Scientist: The target is an RT0821/Lpp0805 family surface protein from Aeromonas, with this sequence: MMRTLIPLLALWLAACANQNQPPLYQEMNEADVRLANQTLQQALQERSKGETLTWSNVENRHFGSITPLRTFRQQSGLYCRDYREDLYIGTRHQTWQDTACRHHSGRWLPLRG

The starting design is an 89-residue minibinder: GDEDEELLKDKIQDYIDYAAARGWPRVVESARVLLNDDDAAVAATLDFLVLIINAQDDDDAEIVDELAEKFSELAERYPERFRRLRRRR

The two are predicted to dock like this:
Amino acid sequence: MMRTLIPLLALWLAACANQNQPPLYQEMNEADVRLANQTLQQALQERSKGETLTWSNVENRHFGSITPLRTFRQQSGLYCRDYREDLYIGTRHQTWQDTACRHHSGRWLPLRG
Amino acid sequence: GDEDEELLKDKIQDYIDYAAARGWPRVVESARVLLNDDDAAVAATLDFLVLIINAQDDDDAEIVDELAEKFSELAERYPERFRRLRRRR
């Protein structure tokens, strides 16, 4: 009789719950966030789809990039862009996609991150 | 007027607090611009708040429900602008 069948099923469900690791951008300090936001503003304002813009924080050697993707209008009429972001902190790297939309002030406001 | 601006700024601050609890530092930084704008068009800011809720539909219905609850007073005040929250896809 195999006594491990029930524990294996329960471990599978628990493993799914434990896959929620914090995003790397939560390790950014205030200077990293400011540089990344400045880069986001410039990339979404000035770069075409696929044209990557990078930032680097010389104090801690963190760096990242913004690559604009599609541009679209929301039903509200706001212009939005998807983008791919890369972030490097120490030996760790994450890439993800998100969206920012242009407020009437001219600023691109990220919806997450 | 002044009552609408106070309500709007209260809800922008609620969004900032939500984003800080979520660990969204770029949202926190960028949304503070809306608090510090002295005469930002109220309508444009309301449109952006609705957009934030609708854009969350990809990942987590819980986030949508939490934000819709936080903005419920705005939705009562501005039903035309918040009408799309009820479509939900």
């Amino acid at each position: 009789m195999m006594r491990t069948l029930i524990p294996l099923l329960a471990l599978w469900l628990a493993a799914c719950a434990n896959q929620n690791q914090p995003p790397l951008y939560q390790e950014m300090n205030e200077a990293d966030v400011r540089l990344a936001n400045q880069t986001l503003q410039q990339a979404l304002q000035e770069r075409s789809k696929g044209e990557t813009l990078t930032w680097s924080n010389v104090e801690n050697r963190h760096f990242g990039s913004i690559t604009p993707l599609r541009t679209f209008r929301q039903q509200s009429g706001l212009y939005c862009r998807d983008y791919r972001e890369d972030l490097y902190i120490g030996t760790r790297h994450q890439t993800w996609q998100d969206t920012a939309c242009r407020h009437h002030s001219g600023r691109w406001l990220p919806l997450r991150g | 007027g002044d009552e609408d601006e106070e309500l709007l700024k209260d809800k922008i601050q609620d969004y900032i607090d939500y984003a800080a609890a979520r660990g969204w530092p770029r949202v926190v930084e960028s949304a503070r611009v809306l608090l510090n704008d002295d005469d930002a068009a109220v309508a444009a800011t309301l449109d952006f708040l609705v957009l934030i809720i609708n854009a969350q539909d990809d990942d987590d219905a819980e986030i949508v429900d939490e934000l819709a609850e936080k903005f419920s007073e705005l939705a009562e005040r501005y039903p035309e602008r918040f009408r799309r929250l009820r479509r939900r896809r």

How does it sit on the target?

Colleague: The structures and outcomes here are computed rather than measured, so every binding effect is a prediction. On the binder's second helix, Arg26 forms a salt bridge with target Glu85, Glu29 hydrogen-bonds to target Asn37, and the backbones of Arg26 and Val27 bond to that of target Gly113. On the third helix, Phe48 and Leu51 lie against a largely nonpolar patch around target Leu78.

Scientist: Where does the binder's Glu29Tyr variant stand relative to the starting design?

Colleague: Far behind in predicted binding. Glu29 touches target Val33 as well as bonding to Asn37, whereas the tyrosine variant has no reliable placement on the target. The bulky ring may not reproduce glutamate's fit.

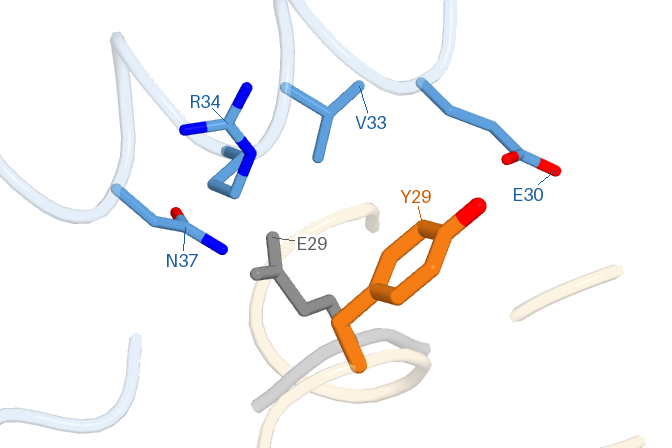
Glu29Tyr overlaid on the earlier pose, with the old side chain gray, the new one orange, and target Glu30, Val33, Arg34 and Asn37 blue. Here and below, any dashes link polar atoms that lie close in one sampled model; some don't hold up in repeat predictions, and the text doesn't count them.

Scientist: What is your verdict on Glu29Pro, Leu34Val, Ala44Ile and Arg87Asn together: help, hindrance or neither?

Colleague: A large predicted hindrance, with no dependable bound structure. Originally, binder Glu29 meets target Asn37, Leu34 meets target His103 and Leu109, and Ala44 meets target His104, while Arg87 has no lasting contact. Proline could disrupt the second helix, but the blame cannot be assigned to any one change.

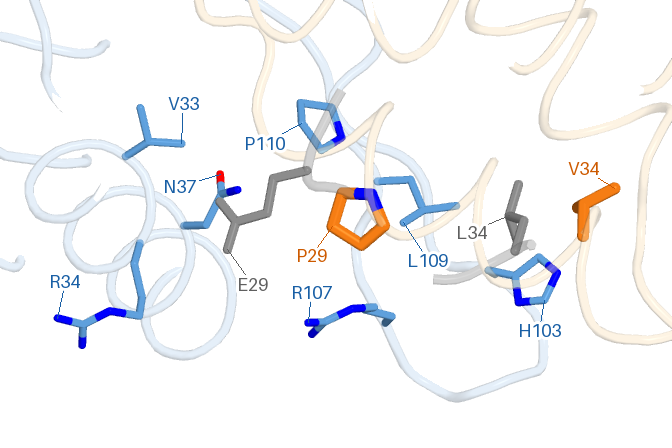
Glu29Pro and Leu34Val overlaid on the earlier pose, near target Val33, Asn37, His103 and Leu109.

Scientist: With Glu29Gln, does the binder become less sticky toward the target?

Colleague: Yes, it is predicted to be much less sticky, and its placement becomes uncertain. Glutamine has glutamate's size and could still hydrogen-bond to target Asn37, but it is neutral. Since tyrosine and proline also remove the negative charge, that charge may matter, although Glu29 shows no salt bridge to confirm it.

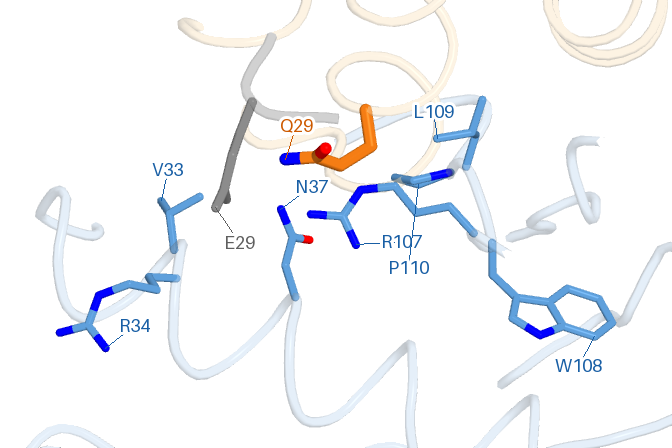
Glu29Gln overlaid on the earlier pose, near target Val33, Arg34, Asn37 and Arg107.

Scientist: Would Leu51Asn compromise the binder's hold?

Colleague: Unlikely; the predicted hold tightens greatly, making this the best design so far. Leu51 touches target Gln74, Leu78 and Cys101, while Asn51 sits against target Ser76 and Leu78, where a small polar group may suit the serine. Elsewhere, binder Ser30 gains a hydrogen bond to target Asn37 and binder Thr45 reaches target His103, though some other packing is lost. The benefit may therefore be partly indirect.

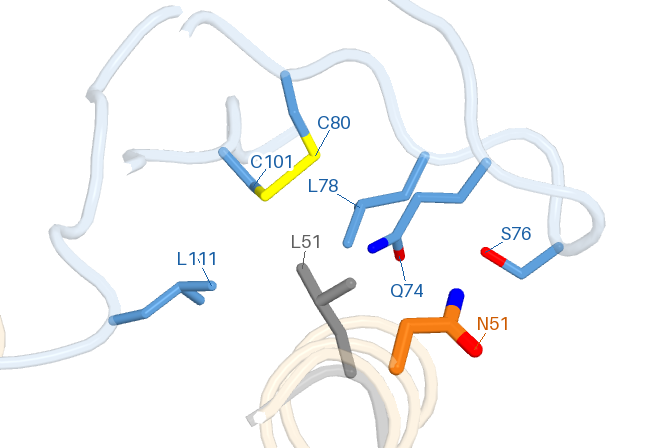
Leu51Asn beside target Gln74, Ser76, Leu78 and Cys101.

Scientist: With Asn51 carried forward, where does Phe48Leu stand against the best design so far?

Colleague: Far behind, as modelled. The binder's phenylalanine spans target Leu78, Cys101, Arg102, His103 and Leu109, but leucine reaches only Leu109. Binder Ser30 also loses its bond to target Asn37. In this arrangement, the smaller side chain apparently cannot cover the patch.

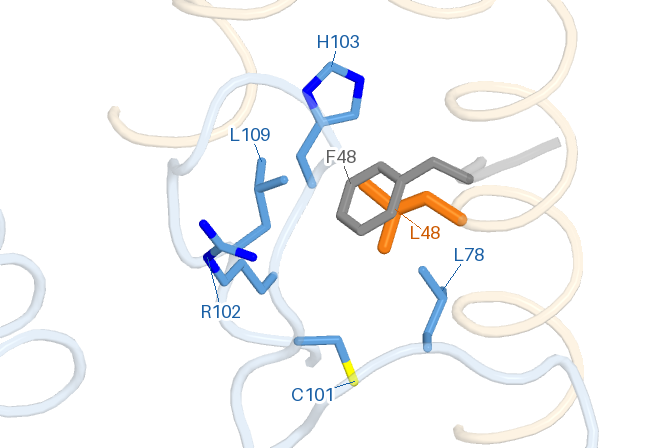
Phe48Leu beside target Leu78, Cys101, Arg102, His103 and Leu109.

Scientist: Is Arg83Lys a help, a hindrance or neither?

Colleague: Neither, really, in the prediction. Both residues are positive, and neither keeps in contact with the target from this binder loop. Arg83 stays.

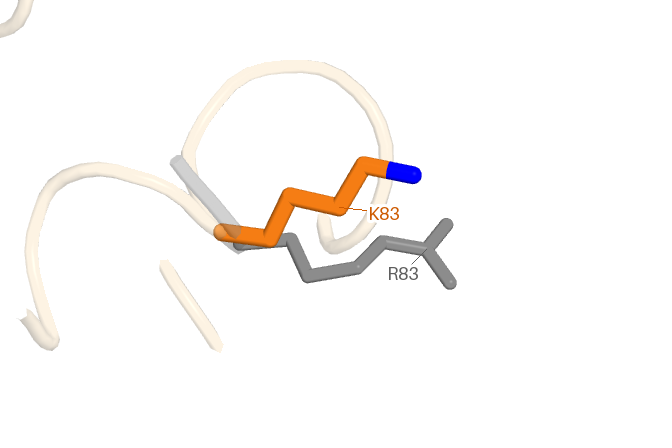
Arg83Lys, with no target residue near enough to draw.

Scientist: Does combining Val27Pro, Phe48Leu, Asn51Leu and Arg84Ile make the binder less sticky?

Colleague: No, it is predicted to be stickier, and all four changes enter the best design so far. The binder shifts on the target. Pro27 still touches target Arg112 but lacks valine's backbone bond to Gly113. Binder Leu48 now reaches target Leu78, Cys101 and His103, and Leu51 meets target Gln74 and Leu111. Position 84 stays out of contact.

Binder Ser30 also gains a bond to the backbone of target Pro110, and binder Val33 settles against target His103 and Leu109, while the binder's Gly23 and Trp24 lose contacts. No single change can take the credit from this comparison, but one that hurts alone, Phe48Leu, can evidently belong to a better combination.

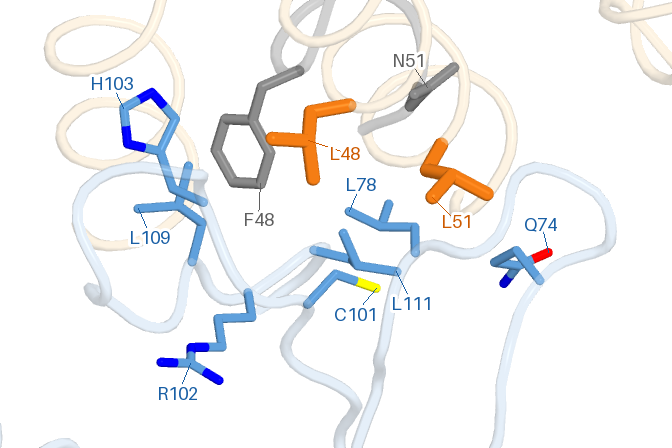
Phe48Leu and Asn51Leu beside target Gln74, Leu78, Cys101, His103 and Leu111.

Scientist: Would restoring valine with Pro27Val compromise the hold?

Colleague: Yes, the expected hold is far weaker. Valine recovers its backbone bond to target Gly113, but the binder shifts again. Its Ser30 loses the bond to target Pro110, and its Val33 leaves target His103 and Leu109. This isolates Pro27 as important in this design, perhaps because its rigid ring favors a better seating of the whole helix.

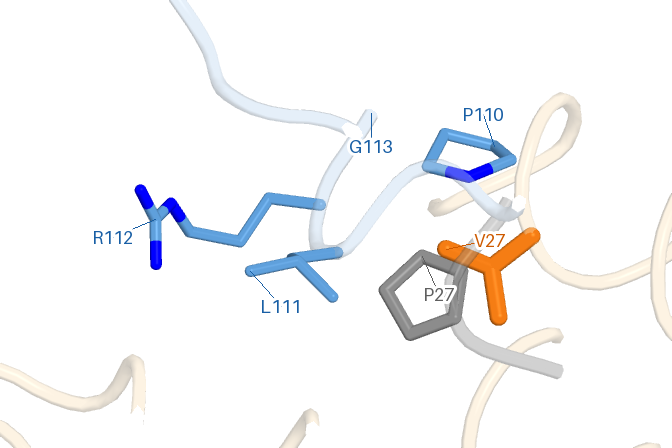
Pro27Val beside target Pro110, Leu111, Arg112 and Gly113.

Scientist: Where does Arg26Leu stand relative to the best design so far?

Colleague: Far behind in computed binding, with no trustworthy placement. Binder Arg26 pairs with target Glu85 and rests on target Pro110. Leucine is shorter and uncharged, so losing the salt bridge is a plausible cause.

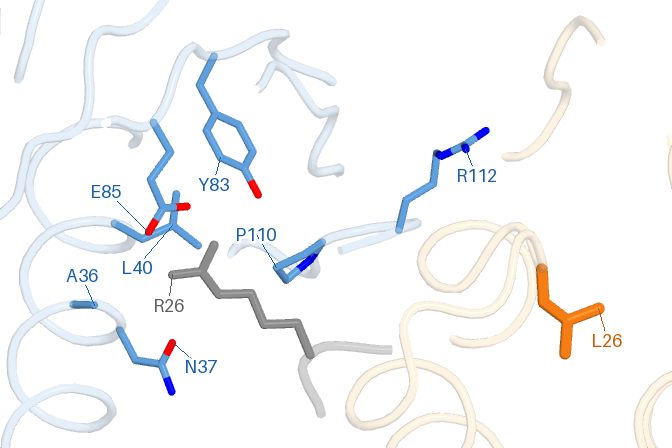
Arg26Leu overlaid on the earlier pose, near target Asn37, Tyr83, Glu85 and Pro110.

Scientist: And your verdict on Ala41Gly?

Colleague: A predicted help, so Gly41 joins the best design so far. Alanine touches target His104, and glycine gives that up. Instead, binder Asp37 lies against that histidine, and binder Arg26 gains a backbone bond to target Gly113, although some packing on target Leu109 and Leu111 is lost. A more flexible loop may let neighboring residues settle better.

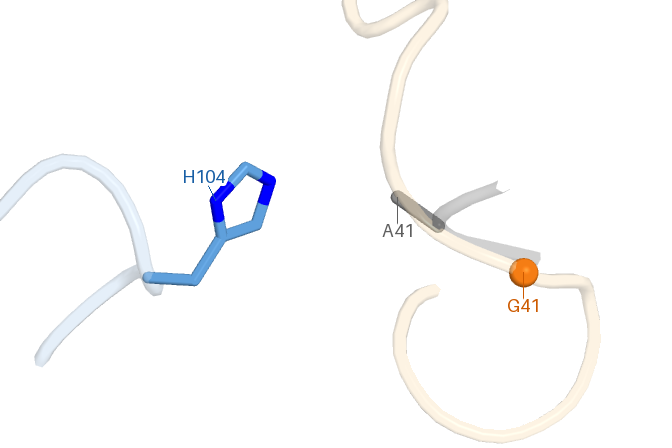
Ala41Gly beside target His104.

Scientist: With Arg26His, Pro27Tyr, Leu34Phe and Gln56Trp, does the binder become less sticky?

Colleague: Yes, far less by prediction, and no clear bound arrangement emerges. The changes remove both the arginine that pairs with target Glu85 and the proline resting on target Arg112 and Gly113. They also add large rings where binder Leu34 and Gln56 only graze the target. Lost contacts and crowding could both contribute.

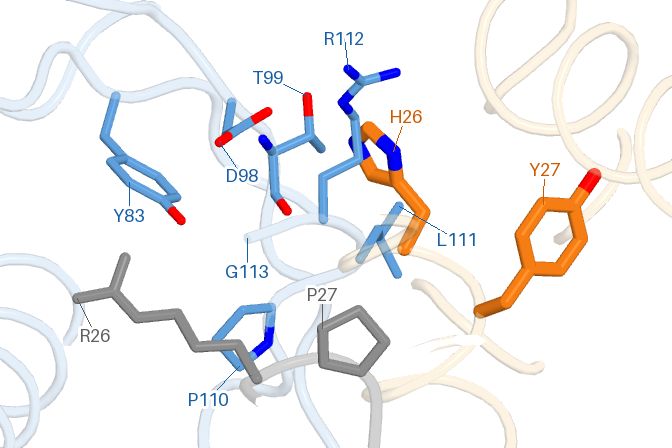
Arg26His and Pro27Tyr overlaid on the earlier pose, near target Tyr83, Pro110, Arg112 and Gly113.

Scientist: Would Arg26Asn compromise the hold?

Colleague: Yes, severely, according to the prediction, which leaves the binder's position unresolved. Arg26 here bonds to target Asn37 as well as pairing with Glu85. Asparagine can form hydrogen bonds, but like leucine and histidine it lacks arginine's reach and dependable positive charge. Polarity alone seems insufficient.

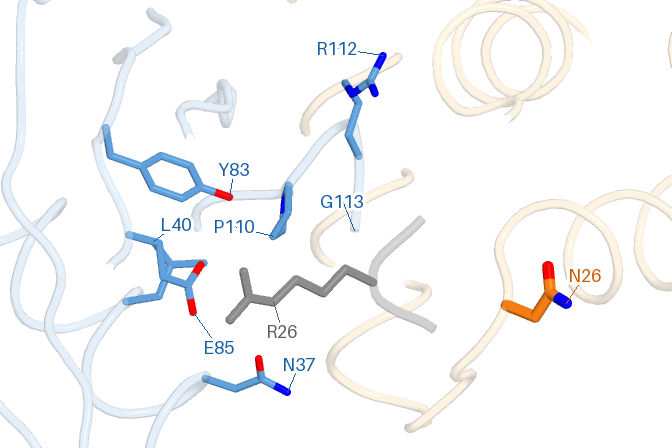
Arg26Asn overlaid on the earlier pose, near target Asn37, Glu85, Pro110 and Gly113.

Scientist: Where does the binder's Val33Thr variant stand?

Colleague: About level with the best design so far in predicted binding, so valine stays. Threonine has a similar shape, keeps the contacts with target His103 and Leu109, and adds a hydrogen bond to target Arg107. That bond may only repay the cost of taking the hydroxyl out of water.

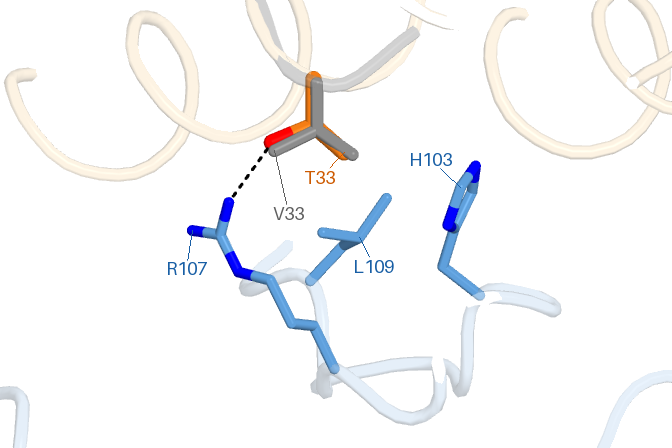
Val33Thr beside target His103, Arg107 and Leu109.

Scientist: Does Trp24Arg help, hinder or do neither?

Colleague: It is predicted to hinder greatly. Binder Trp24 only brushes target Gly113. The new arginine bonds to the backbone of target Arg112, but brings its positive charge near that residue's own, and binder Arg26 loses its backbone bond to target Gly113. Repulsion and that loss probably outweigh the new bond.

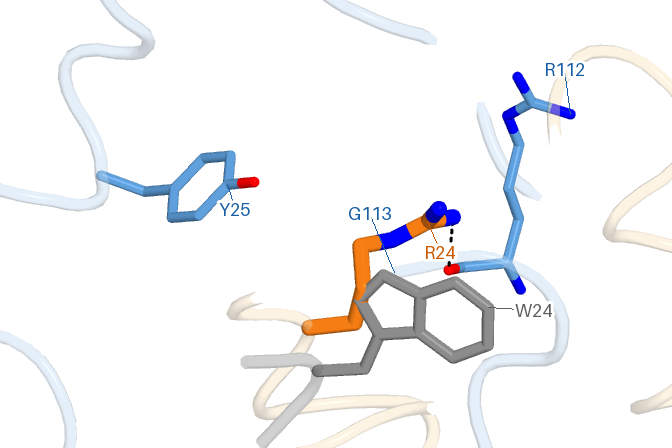
Trp24Arg beside target Tyr25, Arg112 and Gly113.

Scientist: Is the binder less sticky with Pro25Asn, Ala40Arg, Ala55Trp and Asp57Gln?

Colleague: Yes, much less sticky as modelled, with no convincing placement. Beforehand, binder Pro25 rests on target Gly113, Ala40 skims target His104, and Ala55 fits against target Leu111 and Arg112, while Asp57 has no stable contact. Tryptophan might overfill the space at 55, but these changes cannot be judged separately.

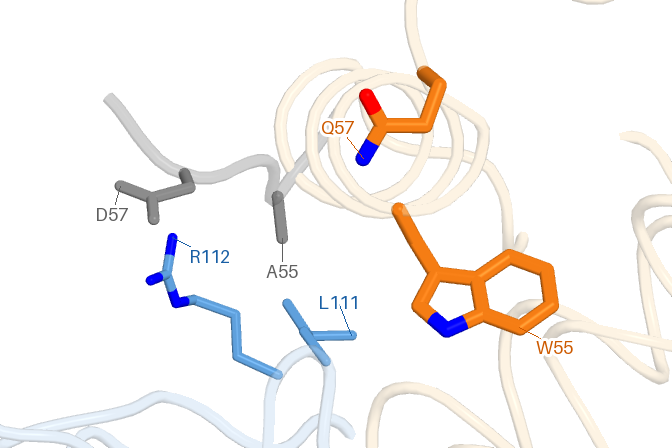
Ala55Trp and Asp57Gln overlaid on the earlier pose, near target Leu111 and Arg112.

Scientist: Would Leu51Trp compromise the hold?

Colleague: Yes, the predicted hold is far weaker, and the binder cannot be placed reliably. Leu51 fits among target Gln74, Cys101 and Leu111. Both leucine and asparagine appear here in improved variants, so tryptophan is probably too large.

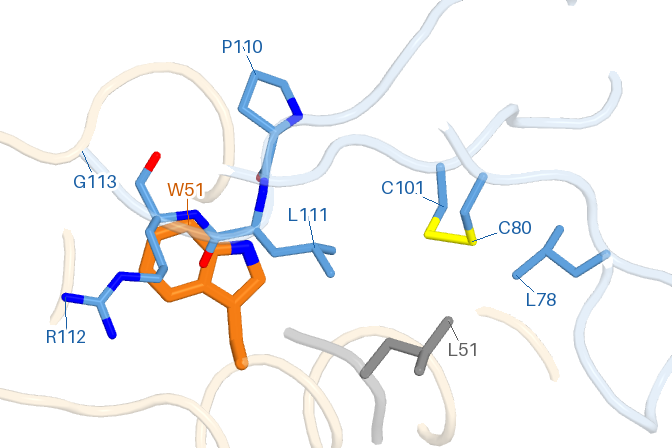
Leu51Trp overlaid on the earlier pose, near target Leu78, Cys80, Cys101 and Leu111.

Scientist: Which design is best overall?

Colleague: The one carrying Val27Pro, Ala41Gly, Phe48Leu and Arg84Ile, with position 51 back at its original leucine. It is predicted to bind far better than the start, and its interface is modelled with confidence.

Its sequence is: GDEDEELLKDKIQDYIDYAAARGWPRPVESARVLLNDDDAGVAATLDLLVLIINAQDDDDAEIVDELAEKFSELAERYPERFRILRRRR

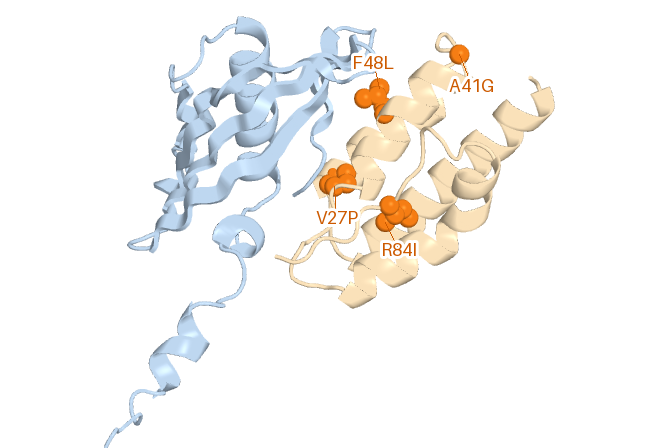
The whole final complex, with the target pale blue, the binder pale orange, and side chains that differ from the start as orange spheres.

Scientist: So what does this target want from a binder?

Colleague: The predictions favor a long, positive arginine at binder position 26, reaching target Glu85 and Asn37, followed by proline at 27 against target Arg112 and Gly113. Along that helix, they favor a compact valine or threonine at 33 against target His103 and Leu109, and glutamate at 29, though the evidence for that comes only from the starting arrangement. Glycine suits the loop at 41. Binder Ser30 bonds to the backbone of target Pro110 and binder Asp37 to target His103 and His104, but neither is varied directly.

On the third helix, the favored design sets leucines at 48 and 51 against the patch around target Leu78, Cys101 and Leu111, with a small Ala55 just beyond. Those choices depend on how the binder sits: with valine at 27, Phe48 and Asn51 are preferred.

The predictions argue against shortening or neutralizing binder Arg26, adding positive charge at 24 near target Arg112, or putting a bulky ring at 51. They also give no reason to pursue an extra hydrogen bond at the expense of the surrounding fit.